Engineer: The target is the putative septation protein SpoVG from a Clostridiales bacterium: MVITDVKVRRINSDSKMKAVVSITIDDMFVVHDIKIIDGINGLFVAMPSRKIGDSDYRDIAHPINSETRSYLQEVIFKAYQEQIAADQEAAEQVDVADEAL
The starting binder is a nanobody: DVQLVESGGGLVNPGGSLRLSCAASGRTSGIIAMGWFRQAPGKEREFVVAIYSDDSIEDAVSLEGRFTISRDNAKNTVYLQINSLRPEDTAVYYCASTELDYDDDDDDDEVEEYWGQGTLVTVSS

This is the structural model for those sequences.
């Protein structure tokens, strides 16, 4: 299994919910709505979940072993840091532009 | 709106074992991580172990696997099994959780963090 693309969106550095992410696997399969969360022990990746009952949610896609989880996190965190750097460059260019209210 | 209550602390001899529990109540369906921290007298709070919504476990490497987390089927109670207890394991043990609000939204990105009151573990020397 190879993650062939990562798209990092909705970055919110002022929040514990830092970003929303999509990954593409083997250029063939995509997982949307992955979140980067600042949790009780720092940043971790939360997989997409669906409501299955009144007060019950289940991850609909997730790694099932520690090696795959580590791989996912490494790739996603690298892309997150790269996107932060890219956004900082863009912000410097548009600093005086009115960001919409 | 999650309340975390730890239990199971007490006095134990070196080399012994102890099992701590943390029960979450309230809006527990949004819990995506639960874990344990500890704070020894005069030291900073330190991470022990956590379990995530995908059943993955993260543990502090320095504790050499003596601390094992498990979770009940309803995913709102976690347990900490502490084996081969040493005097340096004497600390207040805290349960903590990360909550994600899937419902509506809202505010400022619906991630909340909750902490229990702690339970004291004393290892006699």
């Amino acid at each position: 299994m190879v993650i062939t693309d990562v798209k990092v969106r909705r970055i919110n550095s002022d929040s514990k919910m830092k970003a929303v992410v999509s990954i593409t696997i083997d250029d063939m399969f995509v997982v949307h709505d992955i979140k980067i969360i600042d949790g009780i022990n720092g940043l971790f990746v939360a997989m997409p979940s669906r409501k299955i009952g009144d007060s019950d949610y289940r991850d609909i896609a997730h790694p099932i072993n520690s090696e795959t989880r580590s791989y996912l996190q490494e790739v996603i965190f690298k892309a997150y840091q790269e996107q932060i750097a890219a956004d900082q460059e863009a912000a410097e260019q548009v600093d005086v532009a009115d960001e919409a209210l | 709106d999650v309340q975390l209550v730890e239990s199971g602390g007490g006095l134990v001899n070196p080399g012994g074992s102890l099992r701590l529990s943390c029960a979450a109540s309230g809006r527990t369906s949004g819990i995506i991580a639960m874990g344990w921290f500890r704070q020894a007298p005069g030291k900073e709070r330190e991470f022990v172990v956590a379990i995530y919504s995908d059943d993955s476990i993260e543990d502090a490497v320095s504790l050499e696997g003596r601390f094992t987390i498990s979770r009940d089927n309803a995913k709102n109670t976690v347990y900490l099994q502490i084996n081969s207890l040493r005097p340096e394991d004497t600390a207040v043990y805290y349960c903590a959780s990360t909550e994600l609000d899937y419902d509506d939204d809202d505010d400022d990105d619906e991630v909340e963090e909750y902490w229990g009151q702690g339970t004291l573990v004393t290892v006699s020397s």
Where does it sit?

Analyst: Across several strands, neighbouring loops and part of a helix. All structures and outcomes here are computed predictions, untested by experiment. Numbering is sequential along each chain, without an antibody scheme. Each candidate is compared with the template, the best design so far.

Engineer: What does p.Ser56Thr in CDR2 do?

Analyst: Binding is expected to stay about the same. Threonine adds packing on target Pro63, Ile64 and Asn65 and a hydrogen bond to Arg69. Losses elsewhere, including binder Glu113's salt bridge to target Lys16, may offset that. The template stays.

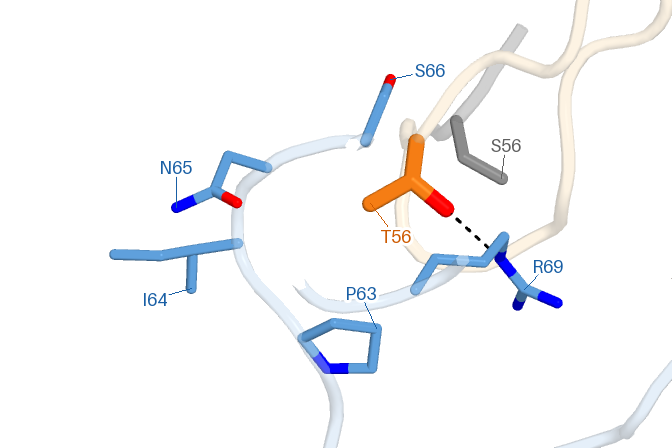
Binder p.Ser56Thr near target Pro63, Asn65 and Arg69, with the old side chain gray, the new orange and target residues blue. In every panel, a dashed line is a polar contact in that particular model; the description keeps to bonds found in a majority of the models.

Engineer: And p.Glu113Asn in CDR3?

Analyst: This is expected to be a stronger binder, and becomes the template. Asparagine gives up the salt bridge to target Lys16 but packs against it and Gly39, keeps Ile40, and hydrogen-bonds to Asp38's backbone. A neutral amide may suit the neighbourhood of that acidic residue better.

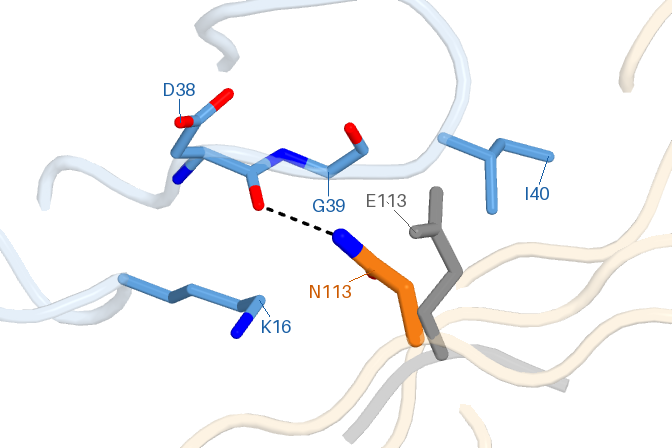
Binder p.Glu113Asn near target Lys16, Asp38, Gly39 and Ile40.

Engineer: What about p.Ile32Asn in CDR1 with p.Asp107Thr in CDR3?

Analyst: Expect a much weaker binder. Binder residue 32 keeps target Phe44 but loses Ile37, while residue 107 only grazes Arg10 either way. A polar group on a hydrophobic patch is the likelier cause, though neither substitution is isolated.

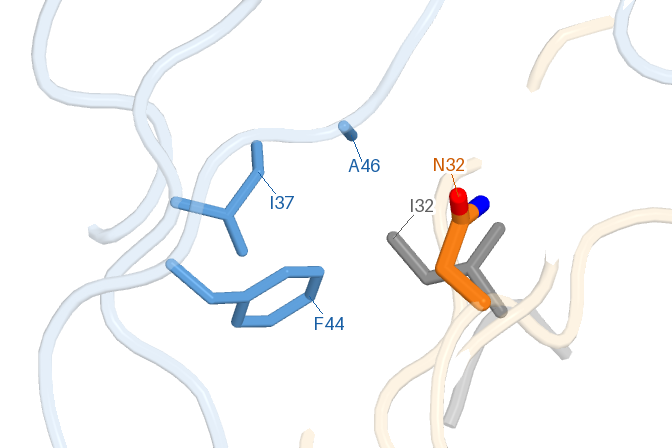
Binder p.Ile32Asn near target Ile37, Phe44 and Ala46.

Engineer: Suppose we combine p.Ile32Trp, p.Ala50Tyr in CDR2, and p.Tyr102Phe and p.Val111Tyr in CDR3?

Analyst: That candidate is expected to bind far more weakly, and has no reliable pose. In the template, binder Ile32 and Val111 both rest on target Ile37, where large rings might not fit, but the cause is uncertain.

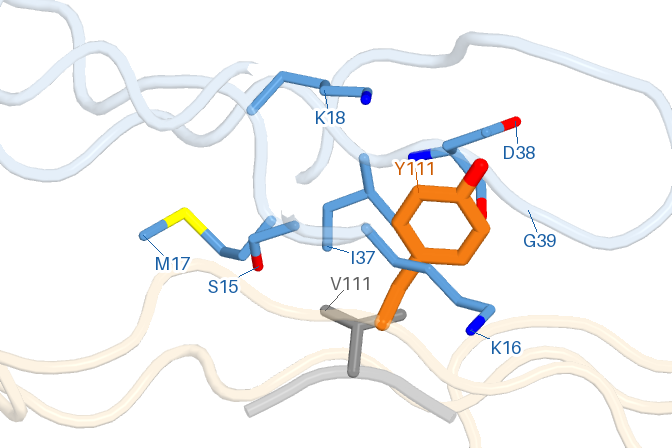
Binder p.Val111Tyr, overlaid on the template's pose, near target Lys16, Met17 and Ile37.

Engineer: How about p.Tyr52Phe, p.Ser53Arg, p.Asp54Glu and p.Ser56Thr, all in CDR2?

Analyst: Together they are expected to make a stronger binder, our new template. Phe52 adds target Arg69 to its packing on Phe44. Arg53 turns a hydrogen bond with target Asp59 into a salt bridge. Glu54 keeps the bridge to target Arg69, although it lies near the like-charged Asp59, and Thr56 hydrogen-bonds to Arg69. Charge pairing plausibly helps, but the credit belongs to the group.

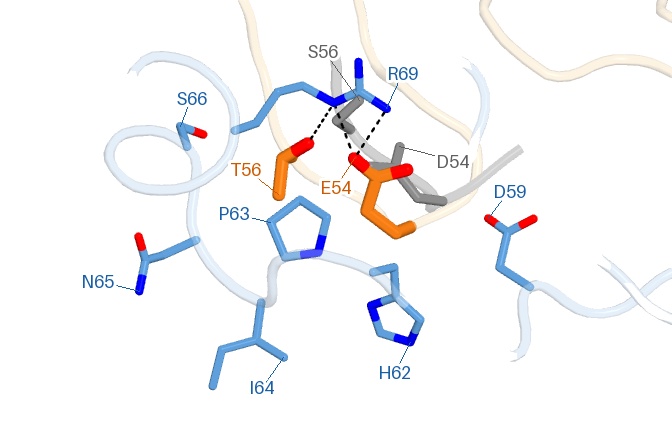
Binder p.Asp54Glu and p.Ser56Thr near target Asp59, His62, Pro63 and Arg69.

Engineer: And p.Phe52Met, p.Arg53Gly, p.Tyr102Arg and p.Val111Ala?

Analyst: A weaker binder is expected. Gly53 cannot pair with target Asp59, and Met52 loses Arg69. Arg102 still hydrogen-bonds to target Ser49, and Ala111 keeps valine's partners, so the CDR2 losses look the likelier explanation.

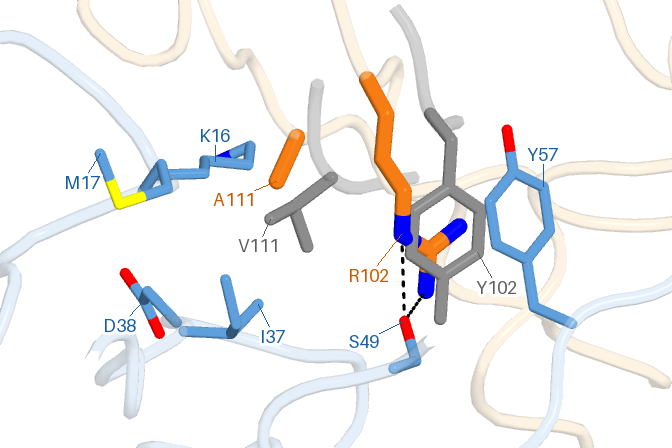
Binder p.Val111Ala and p.Tyr102Arg near target Met17, Ile37, Ser49 and Tyr57.

Engineer: What happens with p.Ile32Leu and, in CDR3, p.Asp106Glu?

Analyst: The expected strength hardly changes, so the template stands. Leucine stays hydrophobic against target Phe44 and also reaches Ala46. Glu106, like aspartate, leaves a negative charge near target Asp33.

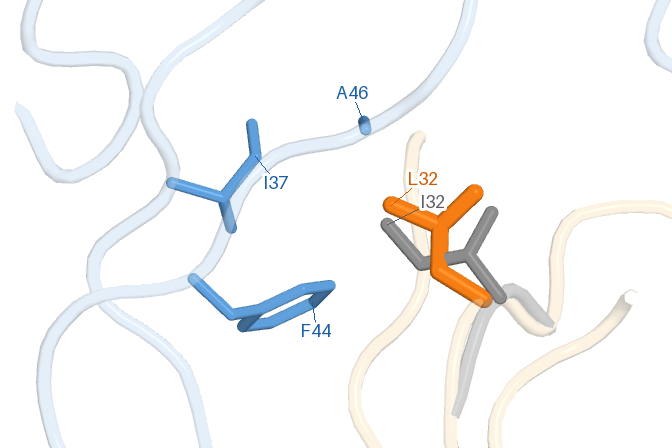
Binder p.Ile32Leu near target Ile37, Phe44 and Ala46.

Engineer: What of p.Ala33Glu in CDR1 with p.Ile57Thr in CDR2?

Analyst: The pair is expected to give a stronger binder and is carried forward. Glu33 keeps alanine's contact with target Phe44, packs on Ile40 and hydrogen-bonds to its backbone. Thr57 supplements a backbone hydrogen bond to target Ser66 with one from its hydroxyl. Either polar addition could be responsible.

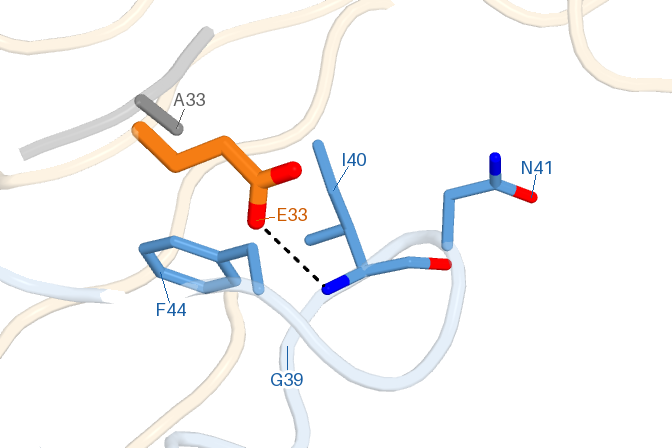
Binder p.Ala33Glu near target Gly39, Ile40, Asn41 and Phe44.

Engineer: And p.Leu100Ile with p.Asp109Gly, both in CDR3?

Analyst: Expected binding is about level, and neither is kept. Residue 100 goes from brushing target Lys35 and Ile37 to packing on Met17, while glycine forfeits a salt bridge to Lys35. The effects may cancel, or both be minor.

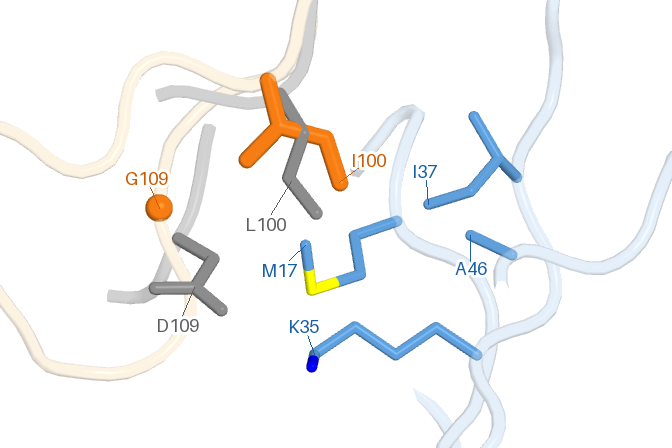
Binder p.Leu100Ile and p.Asp109Gly near target Met17, Lys35 and Ile37.

Engineer: What about p.Arg53Tyr, p.Glu54Ala, p.Val111Leu and, also in CDR3, p.Thr98Ser?

Analyst: This one is expected to be a far weaker binder, with no dependable placement. It removes the charges that pair with target Asp59 and Arg69 and trims the threonine lying on Gly39 and Phe44. Without a pose, any explanation is tentative.

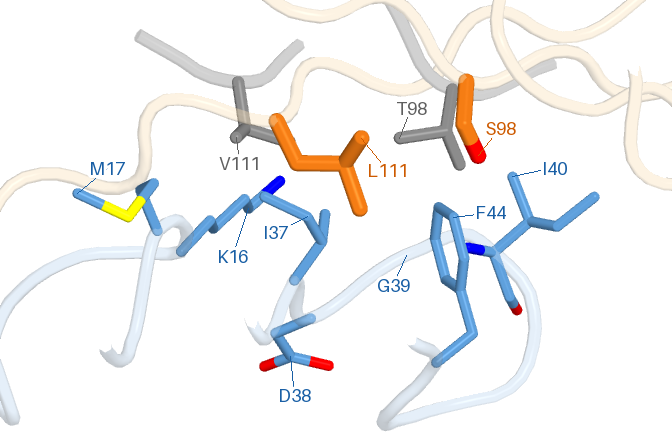
Binder p.Val111Leu and p.Thr98Ser, overlaid on the template's pose, near target Met17, Ile37, Gly39 and Phe44.

Engineer: How do p.Ser29Ala and p.Ile32Val fare in CDR1?

Analyst: No real change in strength is expected, and the template holds. Residue 29 only skims target Ser55 to Tyr57 in either form. Valine loses target Ile37 but keeps Phe44. Asparagine lost the same contact, suggesting that hydrophobic character matters more here than reach.

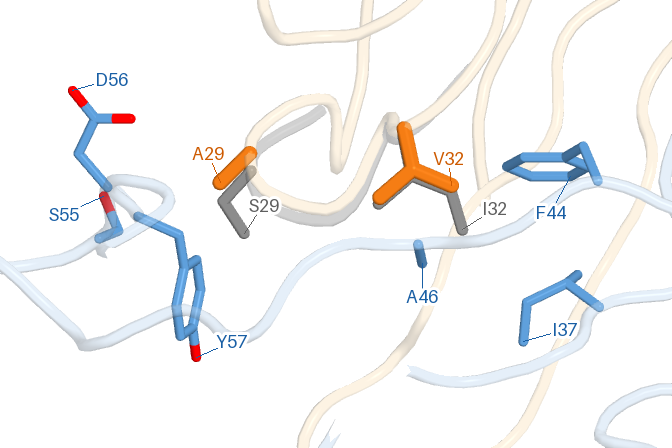
Binder p.Ser29Ala and p.Ile32Val near target Ile37, Phe44 and Ser55 to Tyr57.

Engineer: And p.Arg53Glu with p.Tyr102Val?

Analyst: They are expected to leave a much weaker binder. Glu53 faces target Asp59 with a like charge in place of a salt bridge. Val102 loses the hydrogen bond to target Ser49 and scarcely reaches Tyr57. Both could contribute.

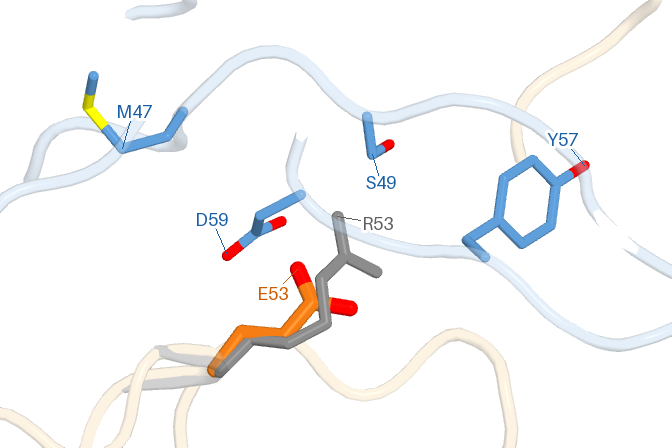
Binder p.Arg53Glu near target Ser49, Tyr57 and Asp59.

Engineer: What does p.Leu100Ile do alone?

Analyst: It is expected to bind about as well as the template, which stays. Both isomers only graze target Lys35, suggesting this position contributes little.

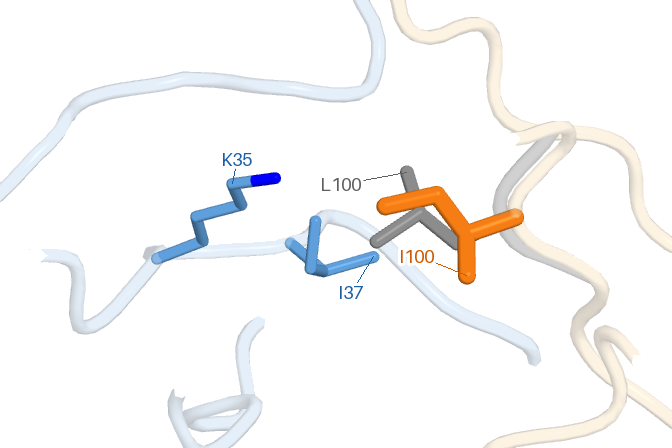
Binder p.Leu100Ile near target Lys35 and Ile37.

Engineer: And p.Arg53Tyr alone?

Analyst: The expectation is a far weaker binder. Tyrosine packs on target Tyr57 and Asp59 and hydrogen-bonds to Tyr57's backbone, but the salt bridge is gone. This isolated substitution suggests that the positive charge is worth more than those new contacts.

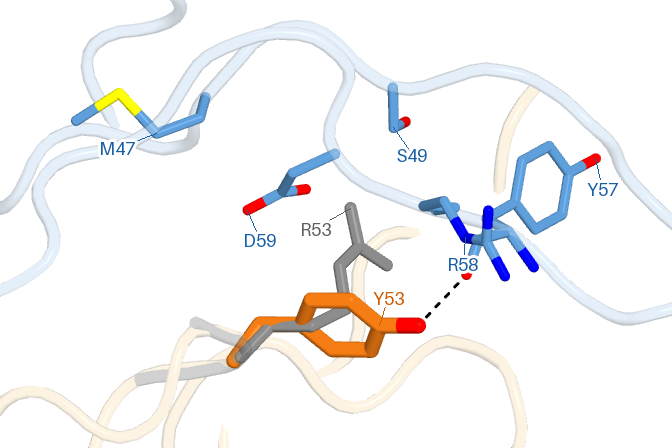
Binder p.Arg53Tyr near target Tyr57, Arg58 and Asp59.

Engineer: What about p.Gly35Arg in CDR1 with p.Phe52Gly?

Analyst: A much weaker binder is expected, and its position on the target is uncertain. Glycine removes the ring resting on target Phe44 and Arg69, while arginine might crowd the space near Ile40.

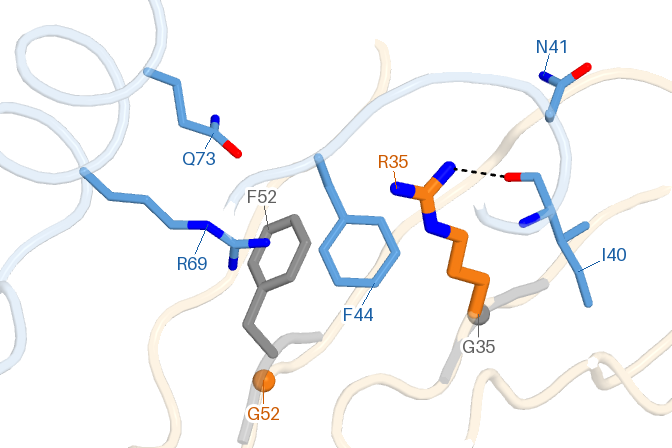
Binder p.Gly35Arg and p.Phe52Gly near target Ile40, Phe44 and Arg69.

Engineer: And p.Phe52Val with p.Thr56Ser?

Analyst: This candidate is expected to bind much more weakly. Val52 keeps target Phe44 but loses Arg69, Ser56 makes no lasting contact, and binder Thr57 loses its hydrogen bonds to target Ser66. The smaller side chains seem to loosen CDR2 from the helix, despite a new salt bridge from binder Asp55 to target Arg69.

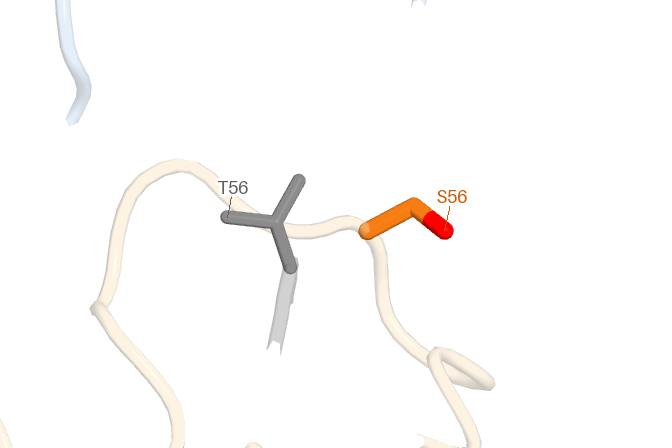
Binder p.Thr56Ser, with the template overlaid on the new pose and no target residue near enough to draw.

Engineer: Which design comes out best?

Analyst: The template carrying p.Ala33Glu, p.Tyr52Phe, p.Ser53Arg, p.Asp54Glu, p.Ser56Thr, p.Ile57Thr and p.Glu113Asn. It is expected to be a far stronger binder than the start, with a confidently predicted interface: DVQLVESGGGLVNPGGSLRLSCAASGRTSGIIEMGWFRQAPGKEREFVVAIFREDTTEDAVSLEGRFTISRDNAKNTVYLQINSLRPEDTAVYYCASTELDYDDDDDDDEVENYWGQGTLVTVSS

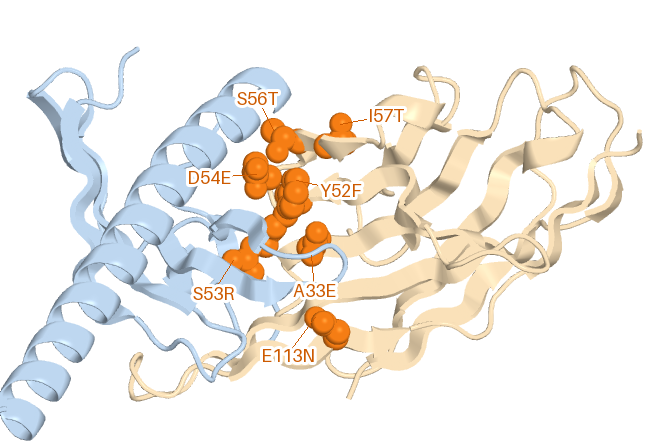
The final complex, with the target pale blue, the binder pale orange and side chains that differ from the start as orange spheres.

Engineer: So what does this target want from a binder?

Analyst: The predictions favor arginine at binder position 53, facing target Asp59, and neutral asparagine at 113, beside Gly39 and Ile40. Both have support from single substitutions. Evidence from combinations favors Phe52, Glu54 and Thr56 around target Arg69, Thr57 at Ser66, Glu33 at Ile40's backbone, and an aliphatic residue at 32 against Phe44. Binder Thr98, Tyr102 and Val111 keep CDR3 on the strands and loops, while positions 29 and 100 appear tolerant of modest changes. The predictions argue against losing the positive charge at 53 and, less certainly, against shrinking 52 and 56, making 32 polar, or adding bulk near target Ile37 and Ile40.